# Variants of a minibinder against kinesin light chain

Target, kinesin light chain: MANLASTYRDQGQWKDAEELEVQVMETRKRVLGAEHPSTLTSMANLASTLWDQGRWKEAEELEAKEFEICSKVLGPEHPSTLISMNNVAFSWKRQGRDQDALALMEDCLWLQSRILGQDHPGTMSSLSALNKWRMGNL

Starting binder: SPFEVFLEYLAREAARVIAEIEELEGDEDGDEDEIEELKTILRQIKRQAQNYAELYAEELAEEAAAQ

Backbone model:
Amino acid sequence: MANLASTYRDQGQWKDAEELEVQVMETRKRVLGAEHPSTLTSMANLASTLWDQGRWKEAEELEAKEFEICSKVLGPEHPSTLISMNNVAFSWKRQGRDQDALALMEDCLWLQSRILGQDHPGTMSSLSALNKWRMGNL
Amino acid sequence: SPFEVFLEYLAREAARVIAEIEELEGDEDGDEDEIEELKTILRQIKRQAQNYAELYAEELAEEAAAQ
């Protein structure tokens, strides 16, 4: 069922993909638990489908929940948590939550610097994004 | 551009993760939890690429307007 939803998403059949992805996510949550890796994958799938439909706010709400769970279950230094943190910061910036986005990107940058190194492409790109956001597109 | 360099990095990471998923799916002893974790990472990388592609596009547009 998850593979069929991925196929629908790839073919631009977003409504059908969303219906399948919601069903899969709710089933996994009930059977495996809200914090199970398979449930997190379902949340990411649904968020991606919503994003491709231009439903930014709904997608971002699922991403924020995914980030919270990743932080709790995997820890703040896990690769999935760092990627999720970075994506949530962008989502908050798109929502106009500038202070929240800046703070989260600063946290992301600090962790990337320590874990990946100051010269890592992800660390450098986070710094560049943060600087661009601080300047307010002056 | 740090954004362009990161986008190239993400493309290579996505390819590596895809290959790892395929290897694990081809192995009957493959860890299903690990496969699902890698799929989550792949989707997150795809979202990162979309975010940074927007910043890169803005950078290019700003440079063009400044000329």

All structures and binding effects described here, however plausible, are computed predictions rather than measurements.

## 1. E54W

Is the binder's E54W variant worth pursuing?

Result: Not for binding, which is predicted to stay about the same. E54, on the binder's second helix, forms a salt bridge with target R94, while tryptophan rests against that arginine. One interaction may offset the other. The starting design is kept.

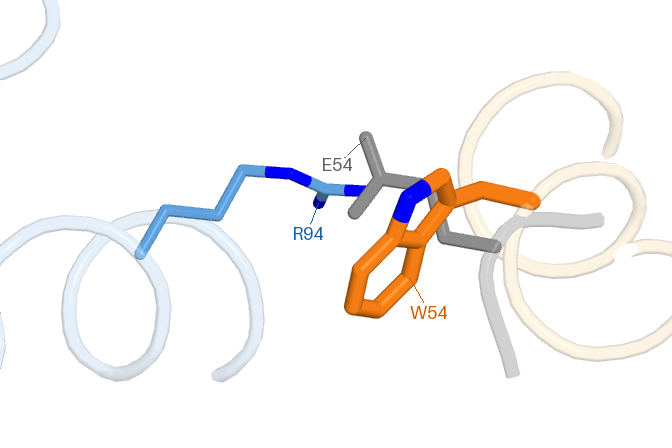
E54W beside target R94, with the old side chain in gray, the new one in orange and the target in blue. Dashes in these pictures mark polar contacts in a single prediction; some don't hold up in repeat predictions, and the text doesn't count them.

## 2. Y52W

Is Y52W an upgrade?

Result: No, it is a large predicted downgrade. Binder Y52, on helix 2, hydrogen-bonds to target N86 and nestles against N86, F90 and S125. With tryptophan, the binder cannot be placed reliably. The larger ring probably fits poorly, and it lacks tyrosine's hydroxyl.

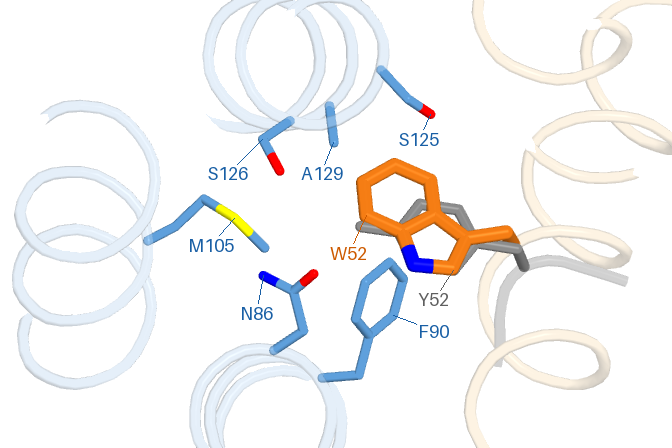
Y52W among target N86, F90, M105 and S125.

## 3. Q44L

Is Q44L deleterious to binding?

Result: No, it is predicted to be advantageous and becomes the best design so far. This helix 2 position loses a hydrogen bond to target E66 and contact with target I83, but its backbone still bonds to target N87. Binder T40 gains packing against target T41. These contacts do not readily explain the gain; leucine may be easier to bury than a polar amide.

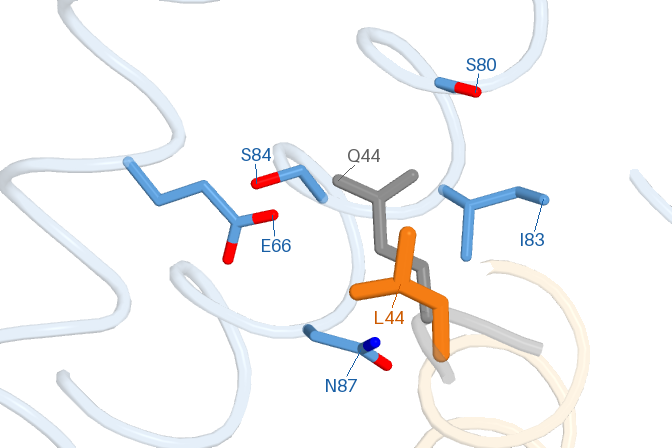
Q44L near target E66, I83 and N87.

## 4. Q48I

After the Q48I mutation, does binding go down?

Result: Yes, predicted binding falls. On helix 2, isoleucine trades a hydrogen bond to target N86 for packing against target I83 and N86, and binder L44 loses its backbone bond to target N87. A side chain that branches so close to the backbone may disturb how the helix sits.

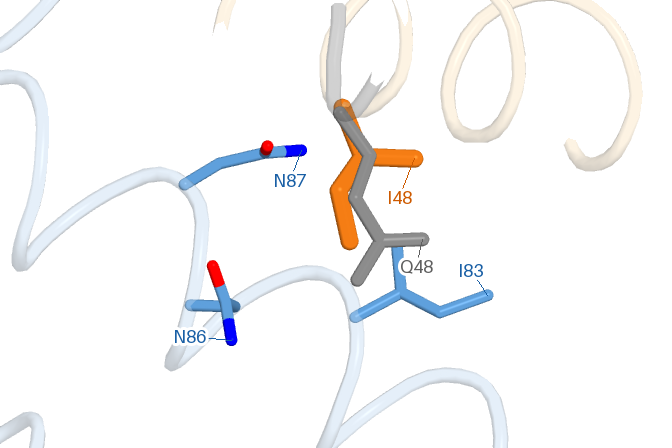
Q48I with target I83, N86 and N87.

## 5. V5S

If V5S is introduced, does binding drop?

Result: No, it is predicted to hold roughly steady. Binder V5, on helix 1, touches target P121, whereas serine makes no lasting contact. Binder T40 also stops packing against target T41. Neither contact appears essential, but with nothing gained, valine stays.

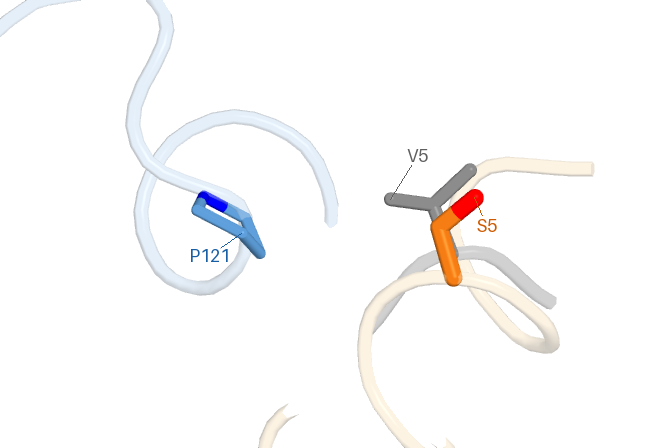
V5S beside target P121.

## 6. E36W+Y52Q

Is E36W+Y52Q an upgrade over the best design so far?

Result: No, the prediction is a steep downgrade. Binder E36, on helix 2, gives up a salt bridge to target R28 and a hydrogen bond to N45, and tryptophan instead engages target P37, L40 and T41. Binder Q52 hydrogen-bonds to target S125 but loses tyrosine's hold on N86 and F90. Binder F3 and E58 also lose contacts. Removing the tyrosine ring is a plausible cause, though the two effects cannot be separated.

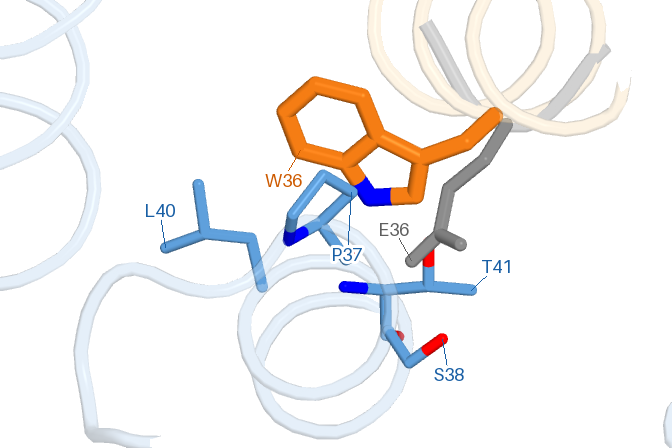
E36W near target P37, L40 and T41, with the old binder laid onto the new pose.

## 7. L55K

Is L55K worth pursuing for binding?

Result: No, computed binding is essentially unchanged, so leucine stays. Binder L55, on helix 2, lies against target F90, A129 and K132; lysine keeps only F90. Binder E58 loses its salt bridge to target K132, and binder R47 comes near the similarly charged target R94. The contacts do not explain why this costs so little.

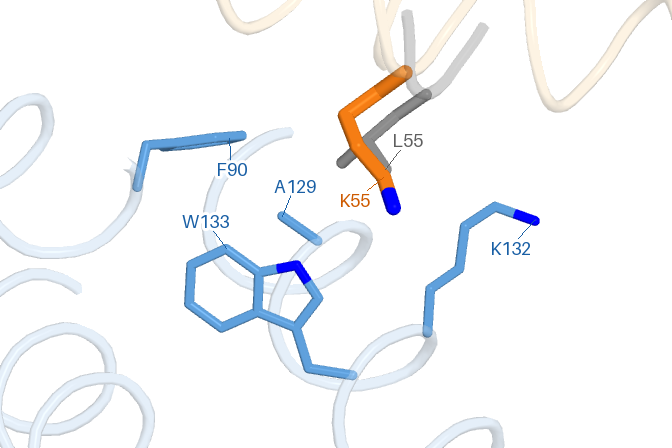
L55K among target F90, A129, K132 and W133.

## 8. Q48L+E62V

Is Q48L+E62V an upgrade?

Result: No, it is predicted to be more of a sidegrade and is not kept. Binder L48 loses the hydrogen bond to target N86 but packs against I83, N86 and N87. Near the end of helix 2, V62 gives up a salt bridge to target K132. Leucine branches farther from the backbone than isoleucine, which may make it easier to accommodate at position 48.

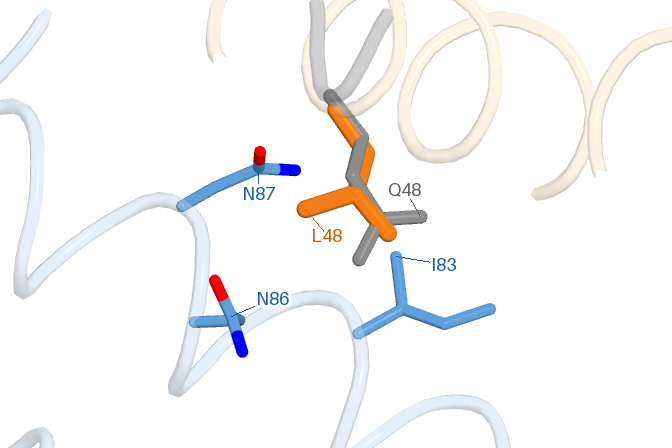
Q48L with target I83, N86 and N87.

## 9. L44I+N51F

Is L44I+N51F deleterious to binding?

Result: Yes, it is predicted to be strongly deleterious. Binder I44 touches target I83 but loses the backbone bond to N87. Binder N51, also on helix 2, hydrogen-bonds to target N87 and R94, whereas phenylalanine offers only packing, against target W51, N87 and F90. Leaving target N87 short of polar partners may be costly, and either mutation could contribute.

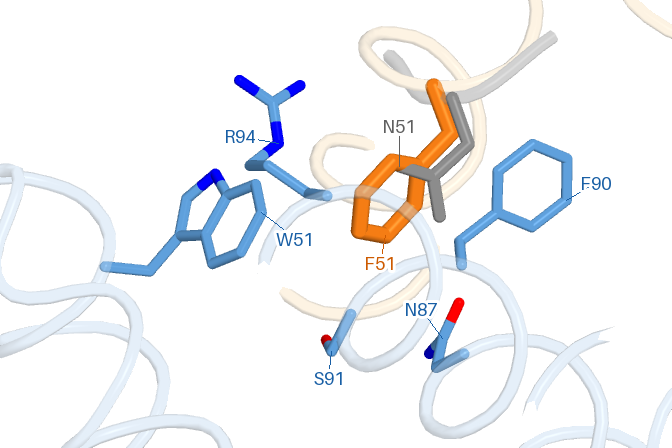
N51F among target W51, N87, F90 and R94.

## 10. Q48M+N51L

Does binding weaken after Q48M+N51L?

Result: Yes, predicted binding weakens sharply. No dependable bound arrangement emerges, so the new contacts are unknown. Binder Q48 and N51 together hydrogen-bond to target N86, N87 and R94, and two nonpolar replacements probably suit that polar patch poorly.

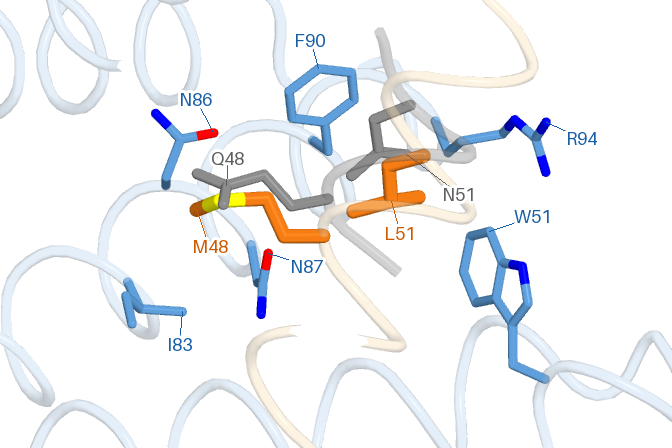
Q48M+N51L near target N86, N87, F90 and R94.

## 11. E36K+N51E

If E36K+N51E is introduced, does binding go down?

Result: Yes, modelled binding drops a long way. Binder K36 puts a positive charge near target R28, replacing a salt bridge with likely repulsion. Binder E51 forms a salt bridge with target R94 but loses the hydrogen bond to target N87, as does the backbone of binder L44. Either mutation, or both, could be responsible.

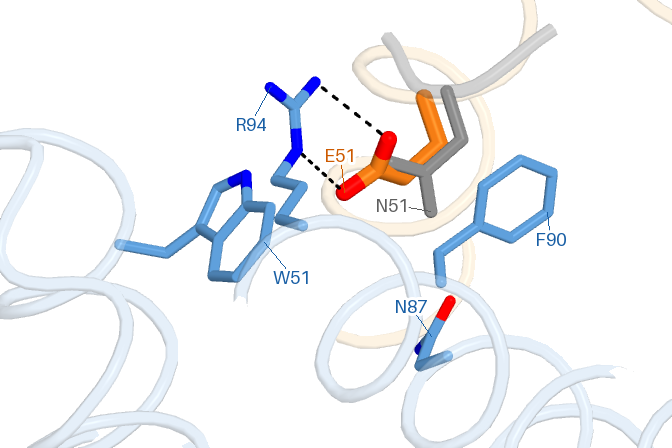
N51E among target W51, N87, F90 and R94.

## 12. Y9H

Is Y9H an upgrade over the best design so far?

Result: No, it is a predicted sideways move, and tyrosine stays. At this helix 1 position, both rings lie against target H120 and P121, suggesting that the smaller one is sufficient.

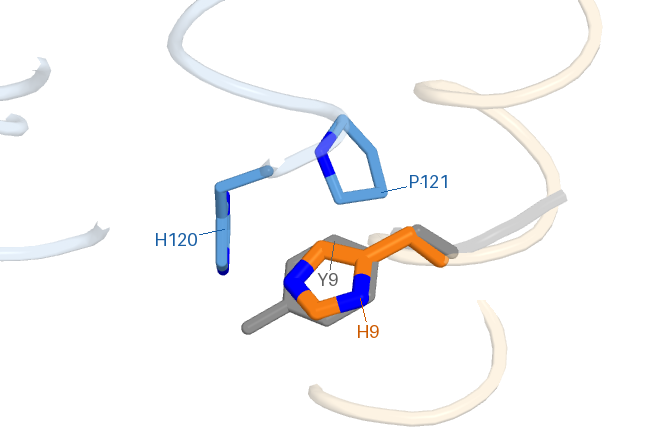
Y9H beside target H120 and P121.

## 13. E37L+R43I

Is E37L+R43I worth pursuing for binding?

Result: Yes, it is predicted to bind better, and both helix 2 mutations are carried forward. Binder R43 hydrogen-bonds to target N45 but sits near the positive target R9. Isoleucine removes that pairing of like charges and rests on target A44. Binder position 37 goes from grazing target T41 to grazing P37 and L74. Binder D33 and E36 gain packing around target P37, while binder T40 loses its packing against T41. Relief of repulsion is a plausible reason, but neither mutation is tested alone.

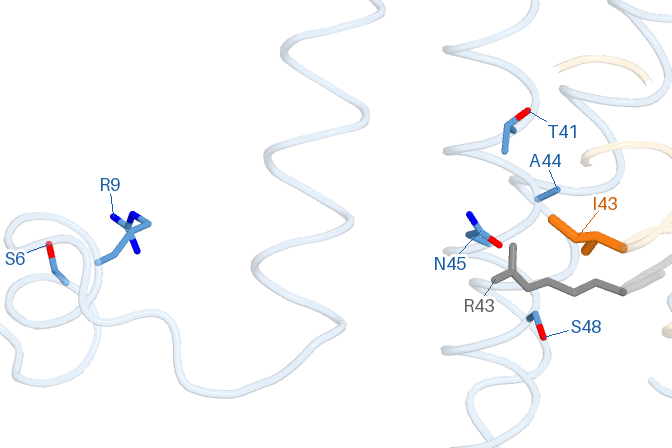
R43I near target R9, A44 and N45.

## 14. F6Y+I41L

Is F6Y+I41L an upgrade?

Result: Yes, it is a predicted upgrade and becomes the best design so far. Both binder positions keep their partners: target P121, G122 and S125 for position 6 on helix 1, and target S80 for position 41 on helix 2. Elsewhere, binder V5 gains contact with target P121, binder L44 reaches target S84, and binder Q48 hydrogen-bonds to the backbone of target I83. Together the mutations may let the helices settle more snugly.

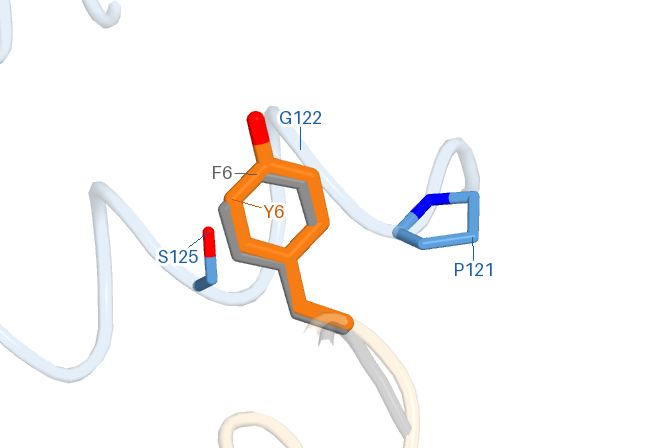
F6Y against target P121, G122 and S125.

## 15. L37I+Q48H

Is L37I+Q48H deleterious to binding?

Result: No, it is computed to be roughly neutral and is not kept. Binder I37, like leucine, touches target P37 and L74. Binder H48 keeps packing against target I83 and N86 and a hydrogen bond to N87, but loses glutamine's other hydrogen bonds. New contacts, including a salt bridge from binder K46 to target D52, may compensate.

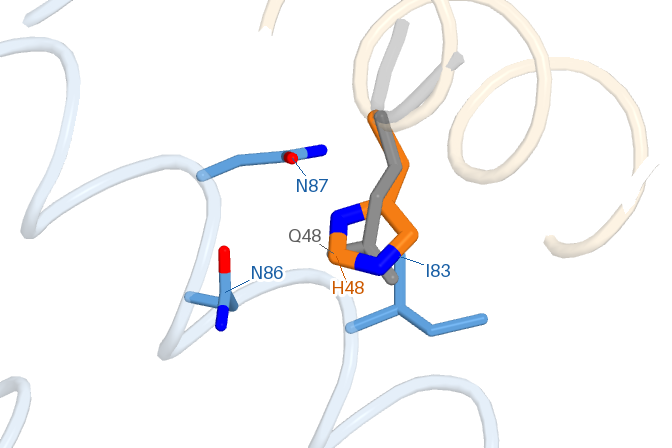
Q48H with target I83, N86 and N87.

## 16. I43V

After the I43V mutation, does binding decline?

Result: No, predicted binding stays about level, and isoleucine is retained. Both side chains rest on target A44, so isoleucine's extra carbon seems to add little.

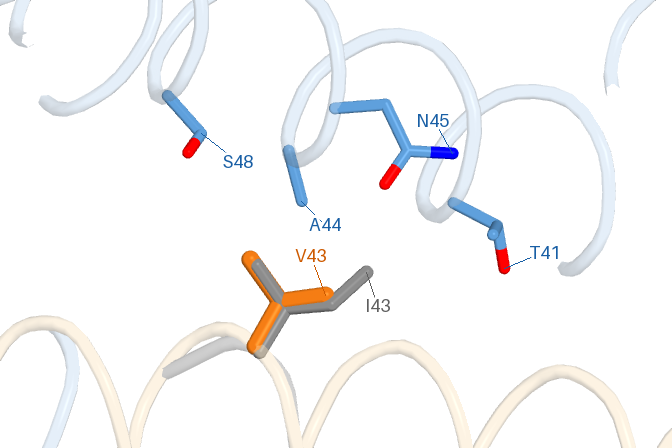
I43V near target T41, A44, N45 and S48.

## 17. F3L+Y6F

If F3L+Y6F is introduced, does binding fall?

Result: No, it is expected to hold about steady, and the pair is not adopted. On helix 1, binder L3 keeps contact with target S128 but not A129, while binder F6 covers the same residues as tyrosine. Binder P2 and Q48 lose some contacts. The hydroxyl at position 6 seems dispensable, hinting that I41L matters in variant 14, although F3L clouds the comparison.

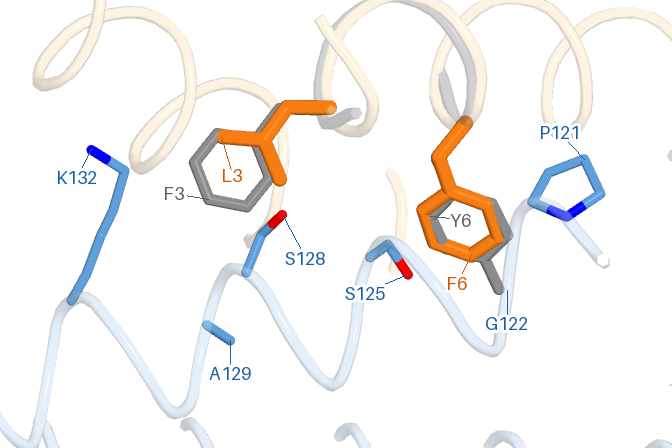
F3L+Y6F near target P121, S125, S128 and A129.

## 18. T40M

Is T40M an upgrade over the best design so far?

Result: No, the prediction is a sideways move, so threonine stays. Binder T40, on helix 2, hydrogen-bonds to target T41, whereas methionine stretches across target L40, T41, E66 and C70. Binder L44 shifts from target S80 and S84 to E66, and binder E36 loses a hydrogen bond to target T41. Added packing may balance the lost polar contacts.

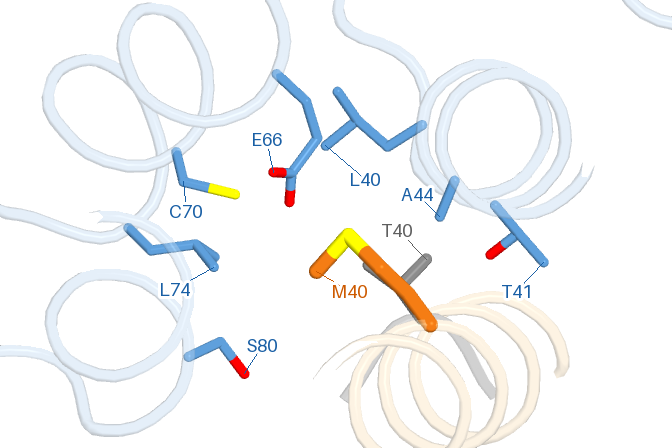
T40M among target L40, T41, E66 and C70.

## What this target wants from a binder

The best design overall carries F6Y+E37L+I41L+R43I+Q44L and is predicted to bind far better than the start.

Final binder: SPFEVYLEYLAREAARVIAEIEELEGDEDGDEDEIELLKTLLILIKRQAQNYAELYAEELAEEAAAQ

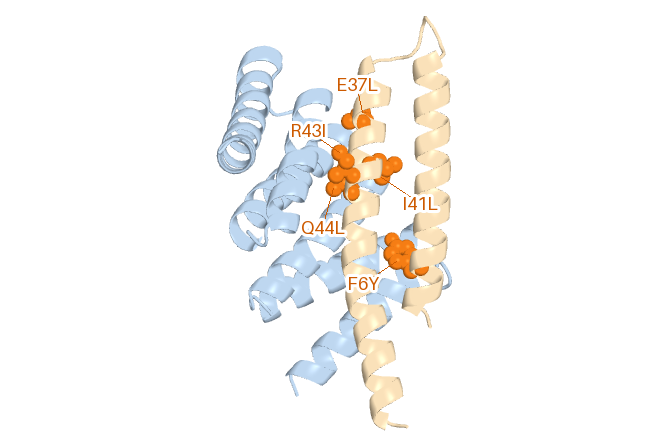
The final complex, with the target in pale blue, the binder in pale orange and the side chains that differ from the start as orange spheres.

The predictions favor an interface centered on helix 2, where binder Q48, N51 and Y52 meet target N86, N87 and F90. Tyrosine at 52 supplies both a ring and a hydrogen bond, and tryptophan is a poor substitute. A small, neutral amide appears to suit 51, although every replacement there comes with a second mutation. Position 48 accepts glutamine and, in paired variants, leucine or histidine, but isoleucine is best avoided.

Earlier along that helix, the predictions favor aliphatic side chains: leucine at 44 and, on the evidence of paired mutations, leucine at 41, leucine or isoleucine at 37, and isoleucine or valine at 43. Positive charges at binder 36 and 43, near target R28 and R9, look unfavorable, and glutamate remains the safest choice at 36.

On helix 1, rings at binder 6 and 9 cover the surface around target P121, with some freedom in ring type. The substitutions tried at binder 3, 5, 40, 54, 55 and 62 leave predicted binding about level, so these positions offer more latitude than the polar center.